Q: The target is the divalent-cation tolerance protein CutA, and the binder is a nanobody. Where do they meet?

Target: MKLIVYCTCPDKGVAETIAEMLVERRLAACVNILPQVQSIYRWQGQIEHDDEILLLIKSDVAHFESLREAIMAQHPYDLPEIIGVPVAAGHPEYLTWITNELTKS

Starting nanobody: QVQLQESGGGLVQPGGSLRLSCAASGFTFSSSNMYWVRQAPEKGLEWVSTISSDGSITYYKDSVKGRFTVSRDNAKNTLYLQMNSLKPEDAAQYYCATGMIHGRGLEYRGQGTQVTVSS

A model of the two together, with the target as the first chain:
Amino acid sequence: MKLIVYCTCPDKGVAETIAEMLVERRLAACVNILPQVQSIYRWQGQIEHDDEILLLIKSDVAHFESLREAIMAQHPYDLPEIIGVPVAAGHPEYLTWITNELTKS
Amino acid sequence: QVQLQESGGGLVQPGGSLRLSCAASGFTFSSSNMYWVRQAPEKGLEWVSTISSDGSITYYKDSVKGRFTVSRDNAKNTLYLQMNSLKPEDAAQYYCATGMIHGRGLEYRGQGTQVTVSS
């Protein structure tokens, strides 16, 4: 089962370092980097607004645990956002390409 | 009771250097990742640097890489930030912190120390 994994980063350099590592280690086939995401959340009784960088990571269920551990090892947050969303449908050749990139040696 | 006290701020000319310190108490410092964040007037908090609990891994915001060095002394429960080649855009209130989520929303932070850069 293919996943889109969401991960937010505090800085472009952190985002690029993580994205390159995931592709190099074949834990992701592709990572999109979205440079401007506003995160809004409650913290200590107040609504906070942060500017962050969003990673959209193309992977699968079989690699998710290794992908999560690899992100944790390089992410500067104590509680990083790492959430997998199942791909319900996709272009068959693109989905096959993802499988091939994750399973090559 | 968690306490974080920053010191070492001041006025410096562009290109100058400052060394910030953060004295920590009330928690197990050696088991906590530590952070430097900063806030300029009328702006949000900005993540600057992270150091892992044992000091083996450091992270820097792109704009400060090569100029700033984070370090810690777990025997003294003290966090440091060496700031070299300071620029006007580095002027801010600097805070040490722990418990970072989303670059802000810190579990604990100190009162901060002011860094001013002017010619």

A: The site spans strand residues between Ser39 and Glu52, the stretch from Met72 to Leu79, and a patch around Asp11. All structures and binding changes here are computational predictions, not observations. Numbering is sequential along each chain, with no antibody scheme. Below, mutated positions are the binder's, and the residues they contact are the target's.

Q: What comes of changing glycine 99 to tyrosine and glycine 103 to histidine in CDR3?

A: Their backbones hydrogen-bond to Asp78 and Tyr77, respectively. The variant underperforms in silico, with no reliable placement on CutA. Perhaps the rings lack room.

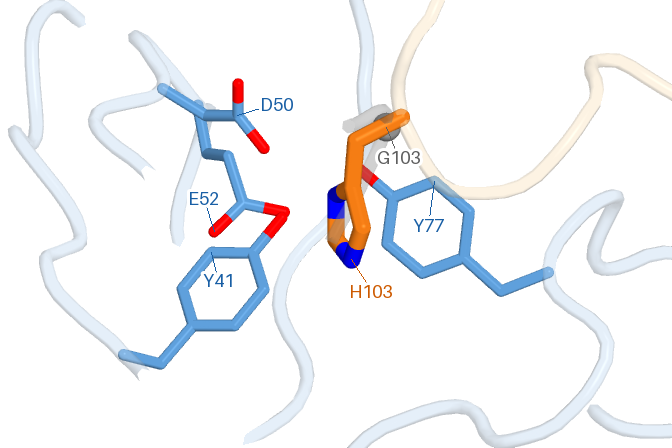
Glycine 103 to histidine near target Tyr77, with old side chains gray, new ones orange and target residues blue. Each close-up shows one of several predicted models, with close polar atoms joined by dashes; the discussion ignores those that don't recur across predictions.

Q: And tyrosine 35 to aspartate, arginine 104 to tryptophan and glycine 105 to proline?

A: Tyr35 in CDR1 hydrogen-bonds to Pro76 and Asp78. In CDR3, Arg104 salt-bridges Asp50 and Gly105 bonds to Tyr41. Predicted binding is about unchanged, so the parent sequence stays. Trp104 lies against Tyr41, Glu48 and Asp50, possibly offsetting contacts lost at the other two positions.

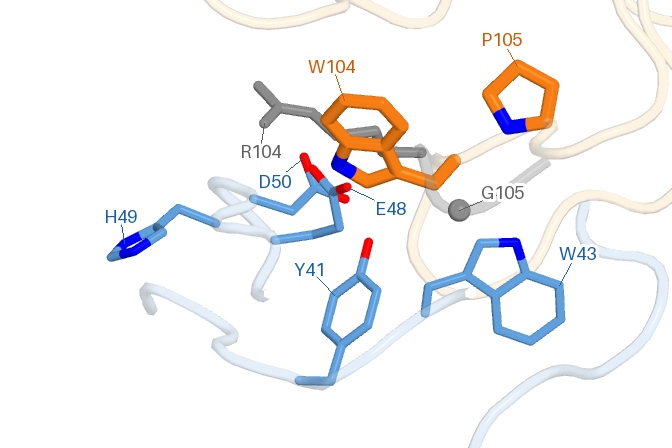
Arginine 104 to tryptophan and glycine 105 to proline, near target Tyr41 and Asp50.

Q: What about tyrosine 35 to arginine with isoleucine 101 to leucine?

A: Tyr35 rests on Asp78, and Ile101 in CDR3 on Trp43 and Leu79. The predicted effect is negative. Without a dependable pose, contacts cannot explain why.

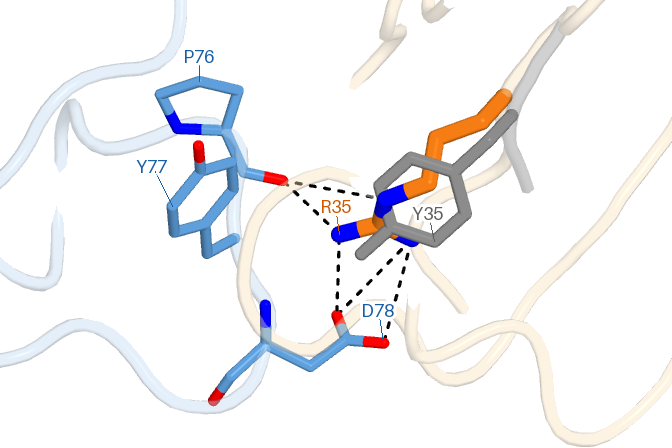
Tyrosine 35 to arginine, beside target Pro76 and Asp78.

Q: Arginine 104 to serine with glycine 105 to alanine?

A: Arg104 engages His49 and Asp50, and Gly105 engages Tyr41. This variant is a better predicted binder and becomes the parent sequence. Ser104 hydrogen-bonds to Asp50 and touches Glu48, while Ala105 nestles against Tyr41 and Trp43. Together, these contacts may outweigh the lost salt bridge.

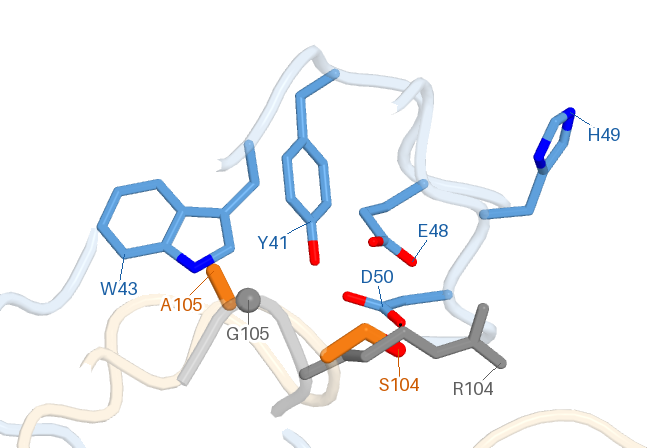
Arginine 104 to serine and glycine 105 to alanine, near target Tyr41, Trp43 and Asp50.

Q: How do histidine 102 to tryptophan and alanine 105 to methionine fare?

A: His102 in CDR3 touches Tyr41 and hydrogen-bonds to Glu52; Ala105 meets Tyr41 and Trp43. The calculation disfavors the pair. Met105 still reaches both rings, but Trp102 shifts to Leu79, suggesting that bulk displaces the loop.

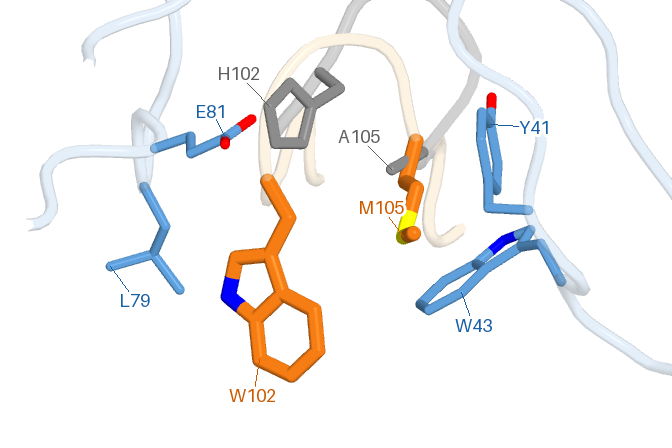
Histidine 102 to tryptophan and alanine 105 to methionine near target Trp43 and Leu79, with the old binder overlaid on the new pose.

Q: And glycine 103 to alanine alone?

A: Gly103 now bonds through its backbone to Asp50. The mutation is predicted to boost binding and is kept. That bond persists and no contact is added, so the gain may come from a less flexible loop.

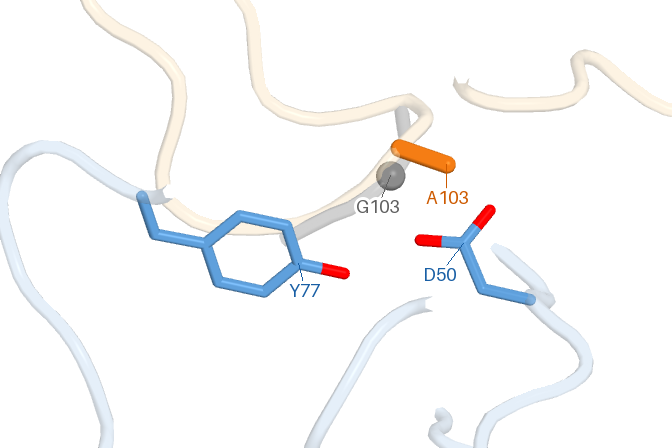
Glycine 103 to alanine, near target Asp50 and Tyr77.

Q: Asparagine 33 to tyrosine, tyrosine 59 to leucine and histidine 102 to arginine?

A: Asn33 in CDR1 bonds to Asp78, Tyr59 in CDR2 spans Ala73 to Pro76, and His102 bonds to Glu52. The result is a poorer predicted binder. Arg102 gains salt bridges to Glu52 and Glu81, but Tyr33 only grazes Asp78 and Leu59 reaches just Pro76, losses that may dominate.

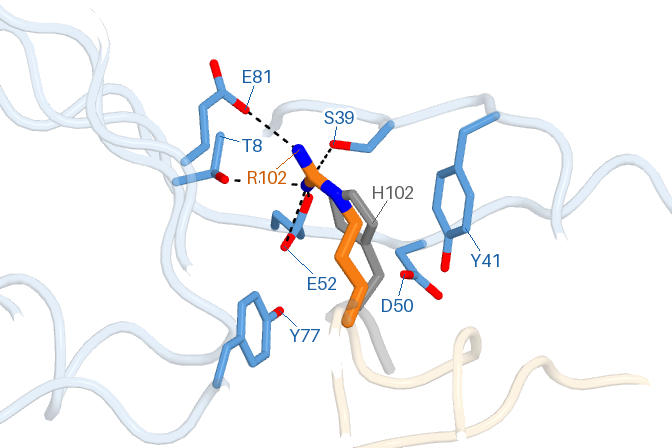
Histidine 102 to arginine, near target Glu52 and Glu81.

Q: What about asparagine 33 to arginine, methionine 100 to leucine and leucine 106 to alanine?

A: Asn33 bonds to Asp78. In CDR3, Met100 leans on Tyr77 and the Leu106 backbone bonds to Trp43. The variant outperforms in silico and becomes the parent sequence. Leu100 and Ala106 preserve those contacts, while Arg33 hydrogen-bonds to the backbone of His75, Pro76 and Tyr77. Arginine's multiple donors plausibly suit those carbonyls, though its contribution is not isolated.

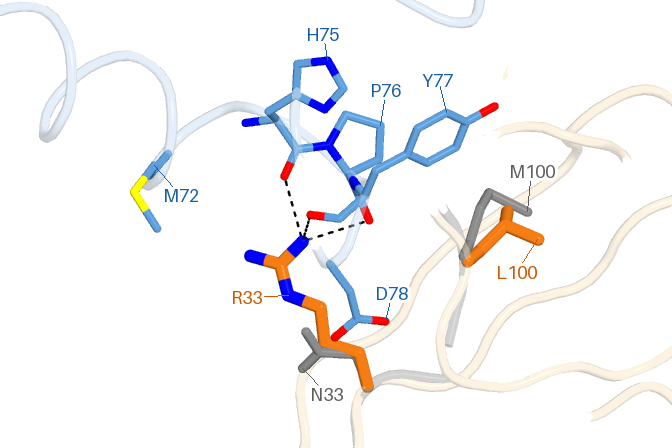
Methionine 100 to leucine and asparagine 33 to arginine, beside target His75 through Asp78.

Q: Tyrosine 35 to phenylalanine with alanine 105 to glycine?

A: Tyr35 bonds to Pro76 and Asp78; Ala105 touches Tyr41 and Trp43. These mutations are predicted to diminish binding. Phe35 keeps its packing but loses the hydroxyl's bonds, and Gly105 trades packing for a backbone bond. Either loss could matter.

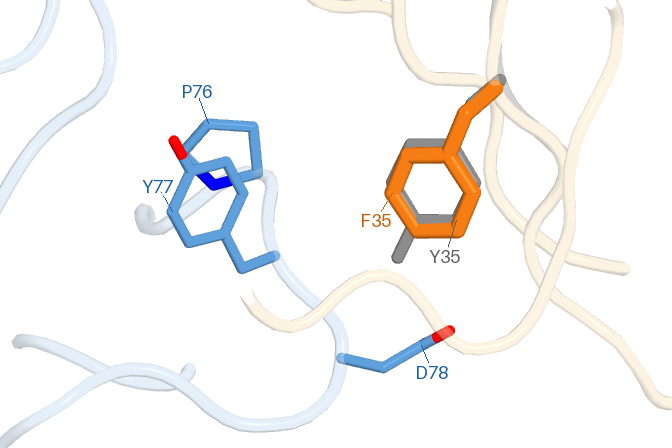
Tyrosine 35 to phenylalanine, beside target Pro76 through Asp78.

Q: And arginine 33 to isoleucine, histidine 102 to serine and alanine 103 to lysine?

A: Arg33 bonds along the His75 loop, His102 to Glu52, and Ala103 to Tyr77. The predicted effect is strongly negative, and no trustworthy pose emerges. Isoleucine cannot supply arginine's hydrogen bonds, which may contribute.

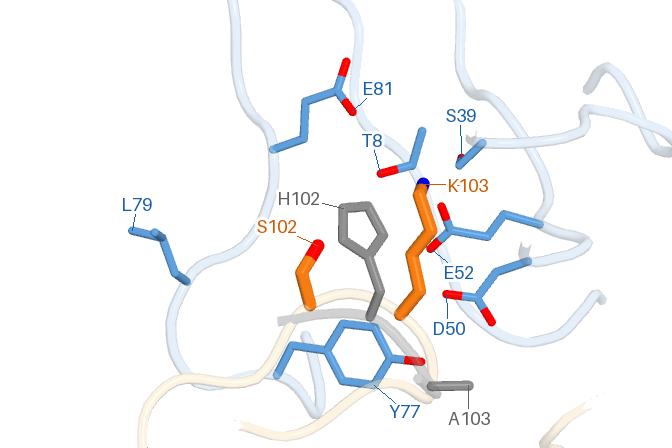
Alanine 103 to lysine and histidine 102 to serine near target Glu52 and Tyr77, overlaid on the earlier pose.

Q: Tyrosine 35 to methionine, tyrosine 59 to phenylalanine and alanine 105 to methionine?

A: Tyr35 bonds to Pro76 and Asp78, Tyr59 bonds to Ala73, and Ala105 meets Tyr41 and Trp43. This variant underperforms in silico. Much of the packing survives, but both tyrosines' hydrogen bonds vanish, a likely cost.

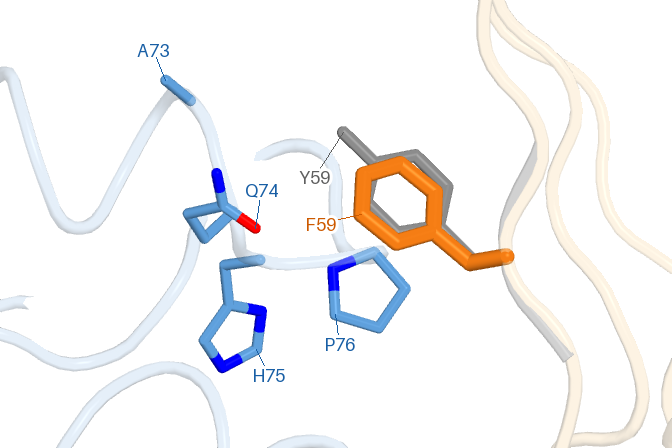
Tyrosine 59 to phenylalanine, along target Ala73 through Pro76.

Q: What happens with histidine 102 to tyrosine and alanine 105 to valine?

A: Both touch Tyr41, and His102 bonds to Glu52. The calculation heavily disfavors this variant. The replacements still pack, but the Glu52 bond disappears and binder residues Ile101 and Ala106 lose Trp43, perhaps through crowding.

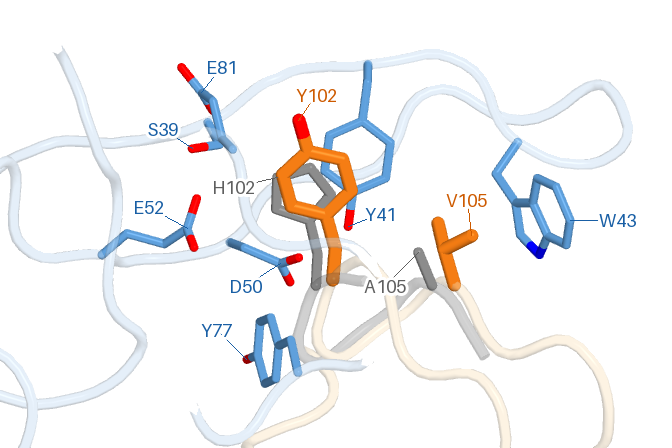
Histidine 102 to tyrosine and alanine 105 to valine, near target Tyr41, Trp43 and Glu52.

Q: Alanine 103 to arginine with alanine 105 to aspartate?

A: Ala103 bonds to Tyr77, and Ala105 sits against Tyr41 and Trp43. This is a far poorer predicted binder, with no settled pose. A long side chain at 103 may not fit, and a carboxylate probably suits those rings poorly.

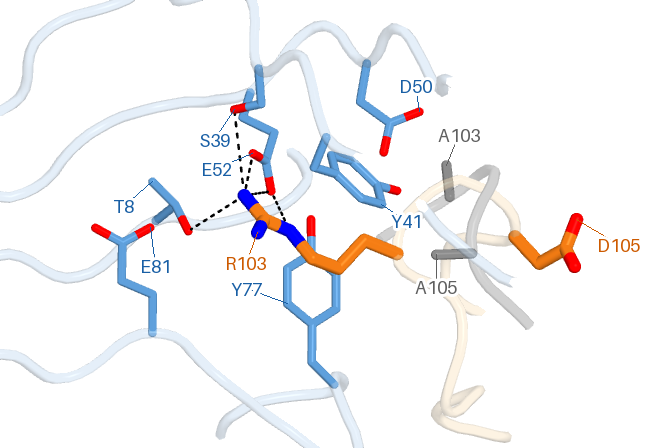
Alanine 103 to arginine and alanine 105 to aspartate, near target Tyr41 and Tyr77.

Q: How about tyrosine 59 to glycine, isoleucine 101 to leucine and serine 104 to glycine?

A: Tyr59 covers Gln74 to Pro76, Ile101 touches Trp43 and Leu79, and Ser104 bonds to Asp50. The mutations are predicted to diminish binding sharply. Leu101 keeps both partners, but Gly59 makes no lasting contact and Gly104 offers only backbone bonds. The missing side chains probably matter.

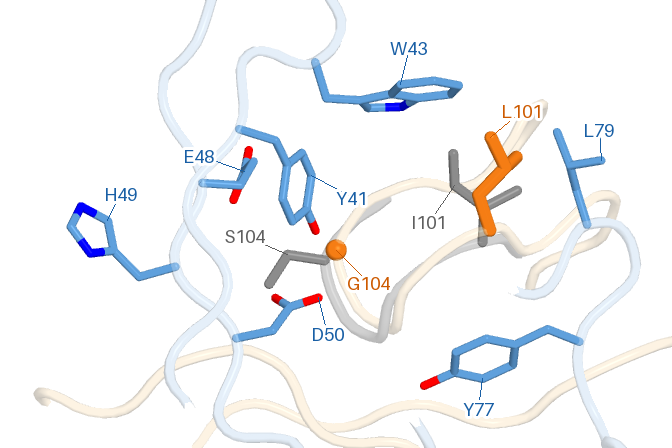
Serine 104 to glycine and isoleucine 101 to leucine, near target Trp43, Asp50 and Leu79.

Q: Isoleucine 101 to phenylalanine with histidine 102 to phenylalanine?

A: Ile101 contacts Trp43 and Leu79; His102 contacts Tyr41 and Glu52. The variant underperforms badly in silico. Both new rings pack, but Phe102 cannot hydrogen-bond to Glu52, which may be part of the reason.

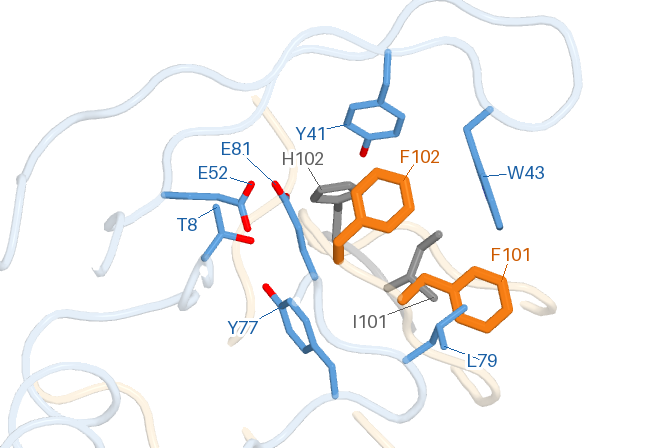
Isoleucine 101 and histidine 102 to phenylalanine, near target Trp43 and Glu52.

Q: And tyrosine 35 to lysine, isoleucine 101 to tyrosine and histidine 102 to tyrosine?

A: Their partners include Asp78, Trp43 and Glu52, respectively. The combination is strongly disfavored by the calculation. Its placement is too uncertain to reveal a cause.

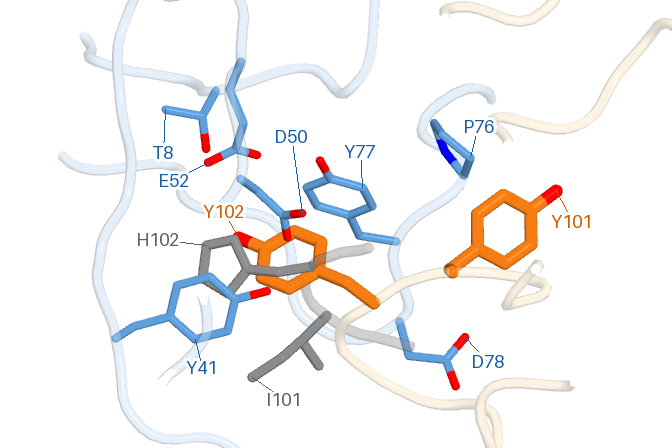
Isoleucine 101 and histidine 102 to tyrosine, near target Tyr41 and Glu52.

Q: Arginine 33 to phenylalanine, leucine 100 to tyrosine and alanine 105 to methionine?

A: Arg33 and Leu100 engage Tyr77 and Asp78, while Ala105 meets Tyr41 and Trp43. The predicted effect is large and negative, with no convincing pose. Lost hydrogen-bond donors and added bulk are plausible causes.

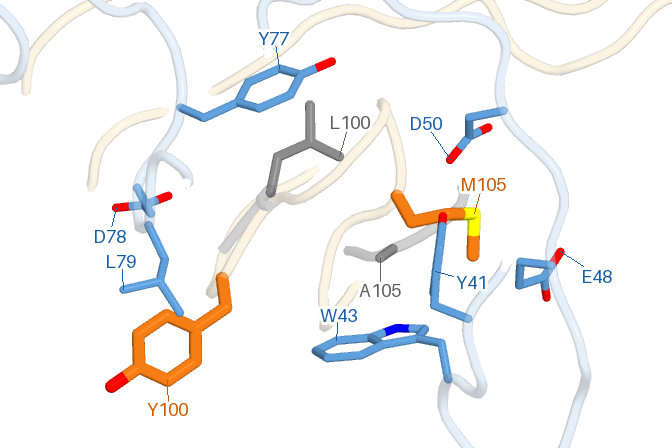
Leucine 100 to tyrosine and alanine 105 to methionine near target Trp43 and Tyr77, overlaid on the earlier pose.

Q: What of tyrosine 59 to isoleucine, leucine 100 to glycine and alanine 105 to leucine?

A: Tyr59 lies along Gln74 to Pro76, Leu100 on Tyr77, and Ala105 against Tyr41 and Trp43. The variant is a much poorer predicted binder and cannot be placed reliably. Reduced packing around Pro76 and Tyr77 may contribute.

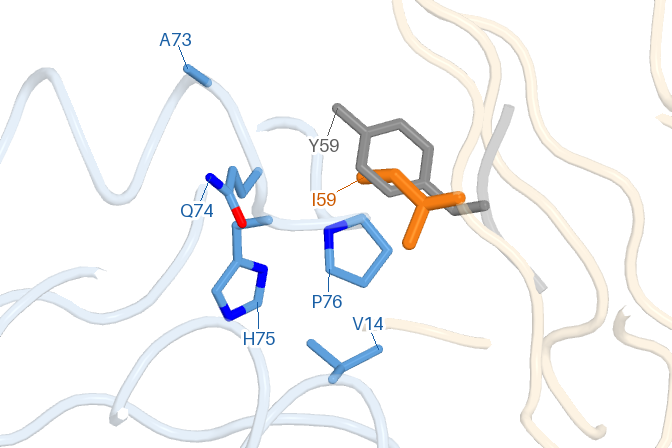
Tyrosine 59 to isoleucine, near target Ala73 through Pro76.

Q: Which design comes out best overall?

A: The one carrying Arg33, Leu100, Ala103, Ser104, Ala105 and Ala106. It far outperforms the starting nanobody in silico, with a confidently predicted interface.

Its sequence: QVQLQESGGGLVQPGGSLRLSCAASGFTFSSSRMYWVRQAPEKGLEWVSTISSDGSITYYKDSVKGRFTVSRDNAKNTLYLQMNSLKPEDAAQYYCATGLIHASAAEYRGQGTQVTVSS

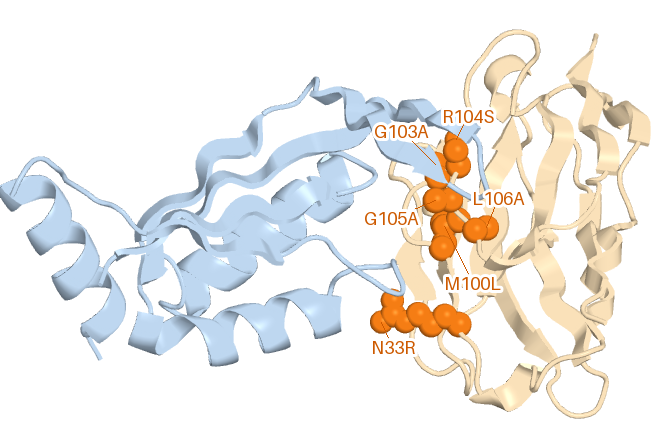
The final complex, with the target pale blue, the binder pale orange and mutated side chains as orange spheres.

Q: So what does CutA want from a binder?

A: Along target Ala73 to Asp78, the predictions favor side chains that both pack and donate hydrogen bonds: binder Arg33, Tyr35 and Tyr59. In CDR3, they favor aliphatic Leu100 against Tyr77 and Ile101 against Trp43 and Leu79, plus His102 bonding to Glu52. Small residues follow, with Ser104 facing Asp50 and alanines at 103, 105 and 106. Binder framework residues Trp47 and Lys61 contact the Asp11 patch, though no variant tests them.

The predictions disfavor removing the tyrosine hydroxyls, replacing His102, or putting bulk or charge at 103 and 105. Those warnings come from combined mutations; only alanine at 103 is assessed alone.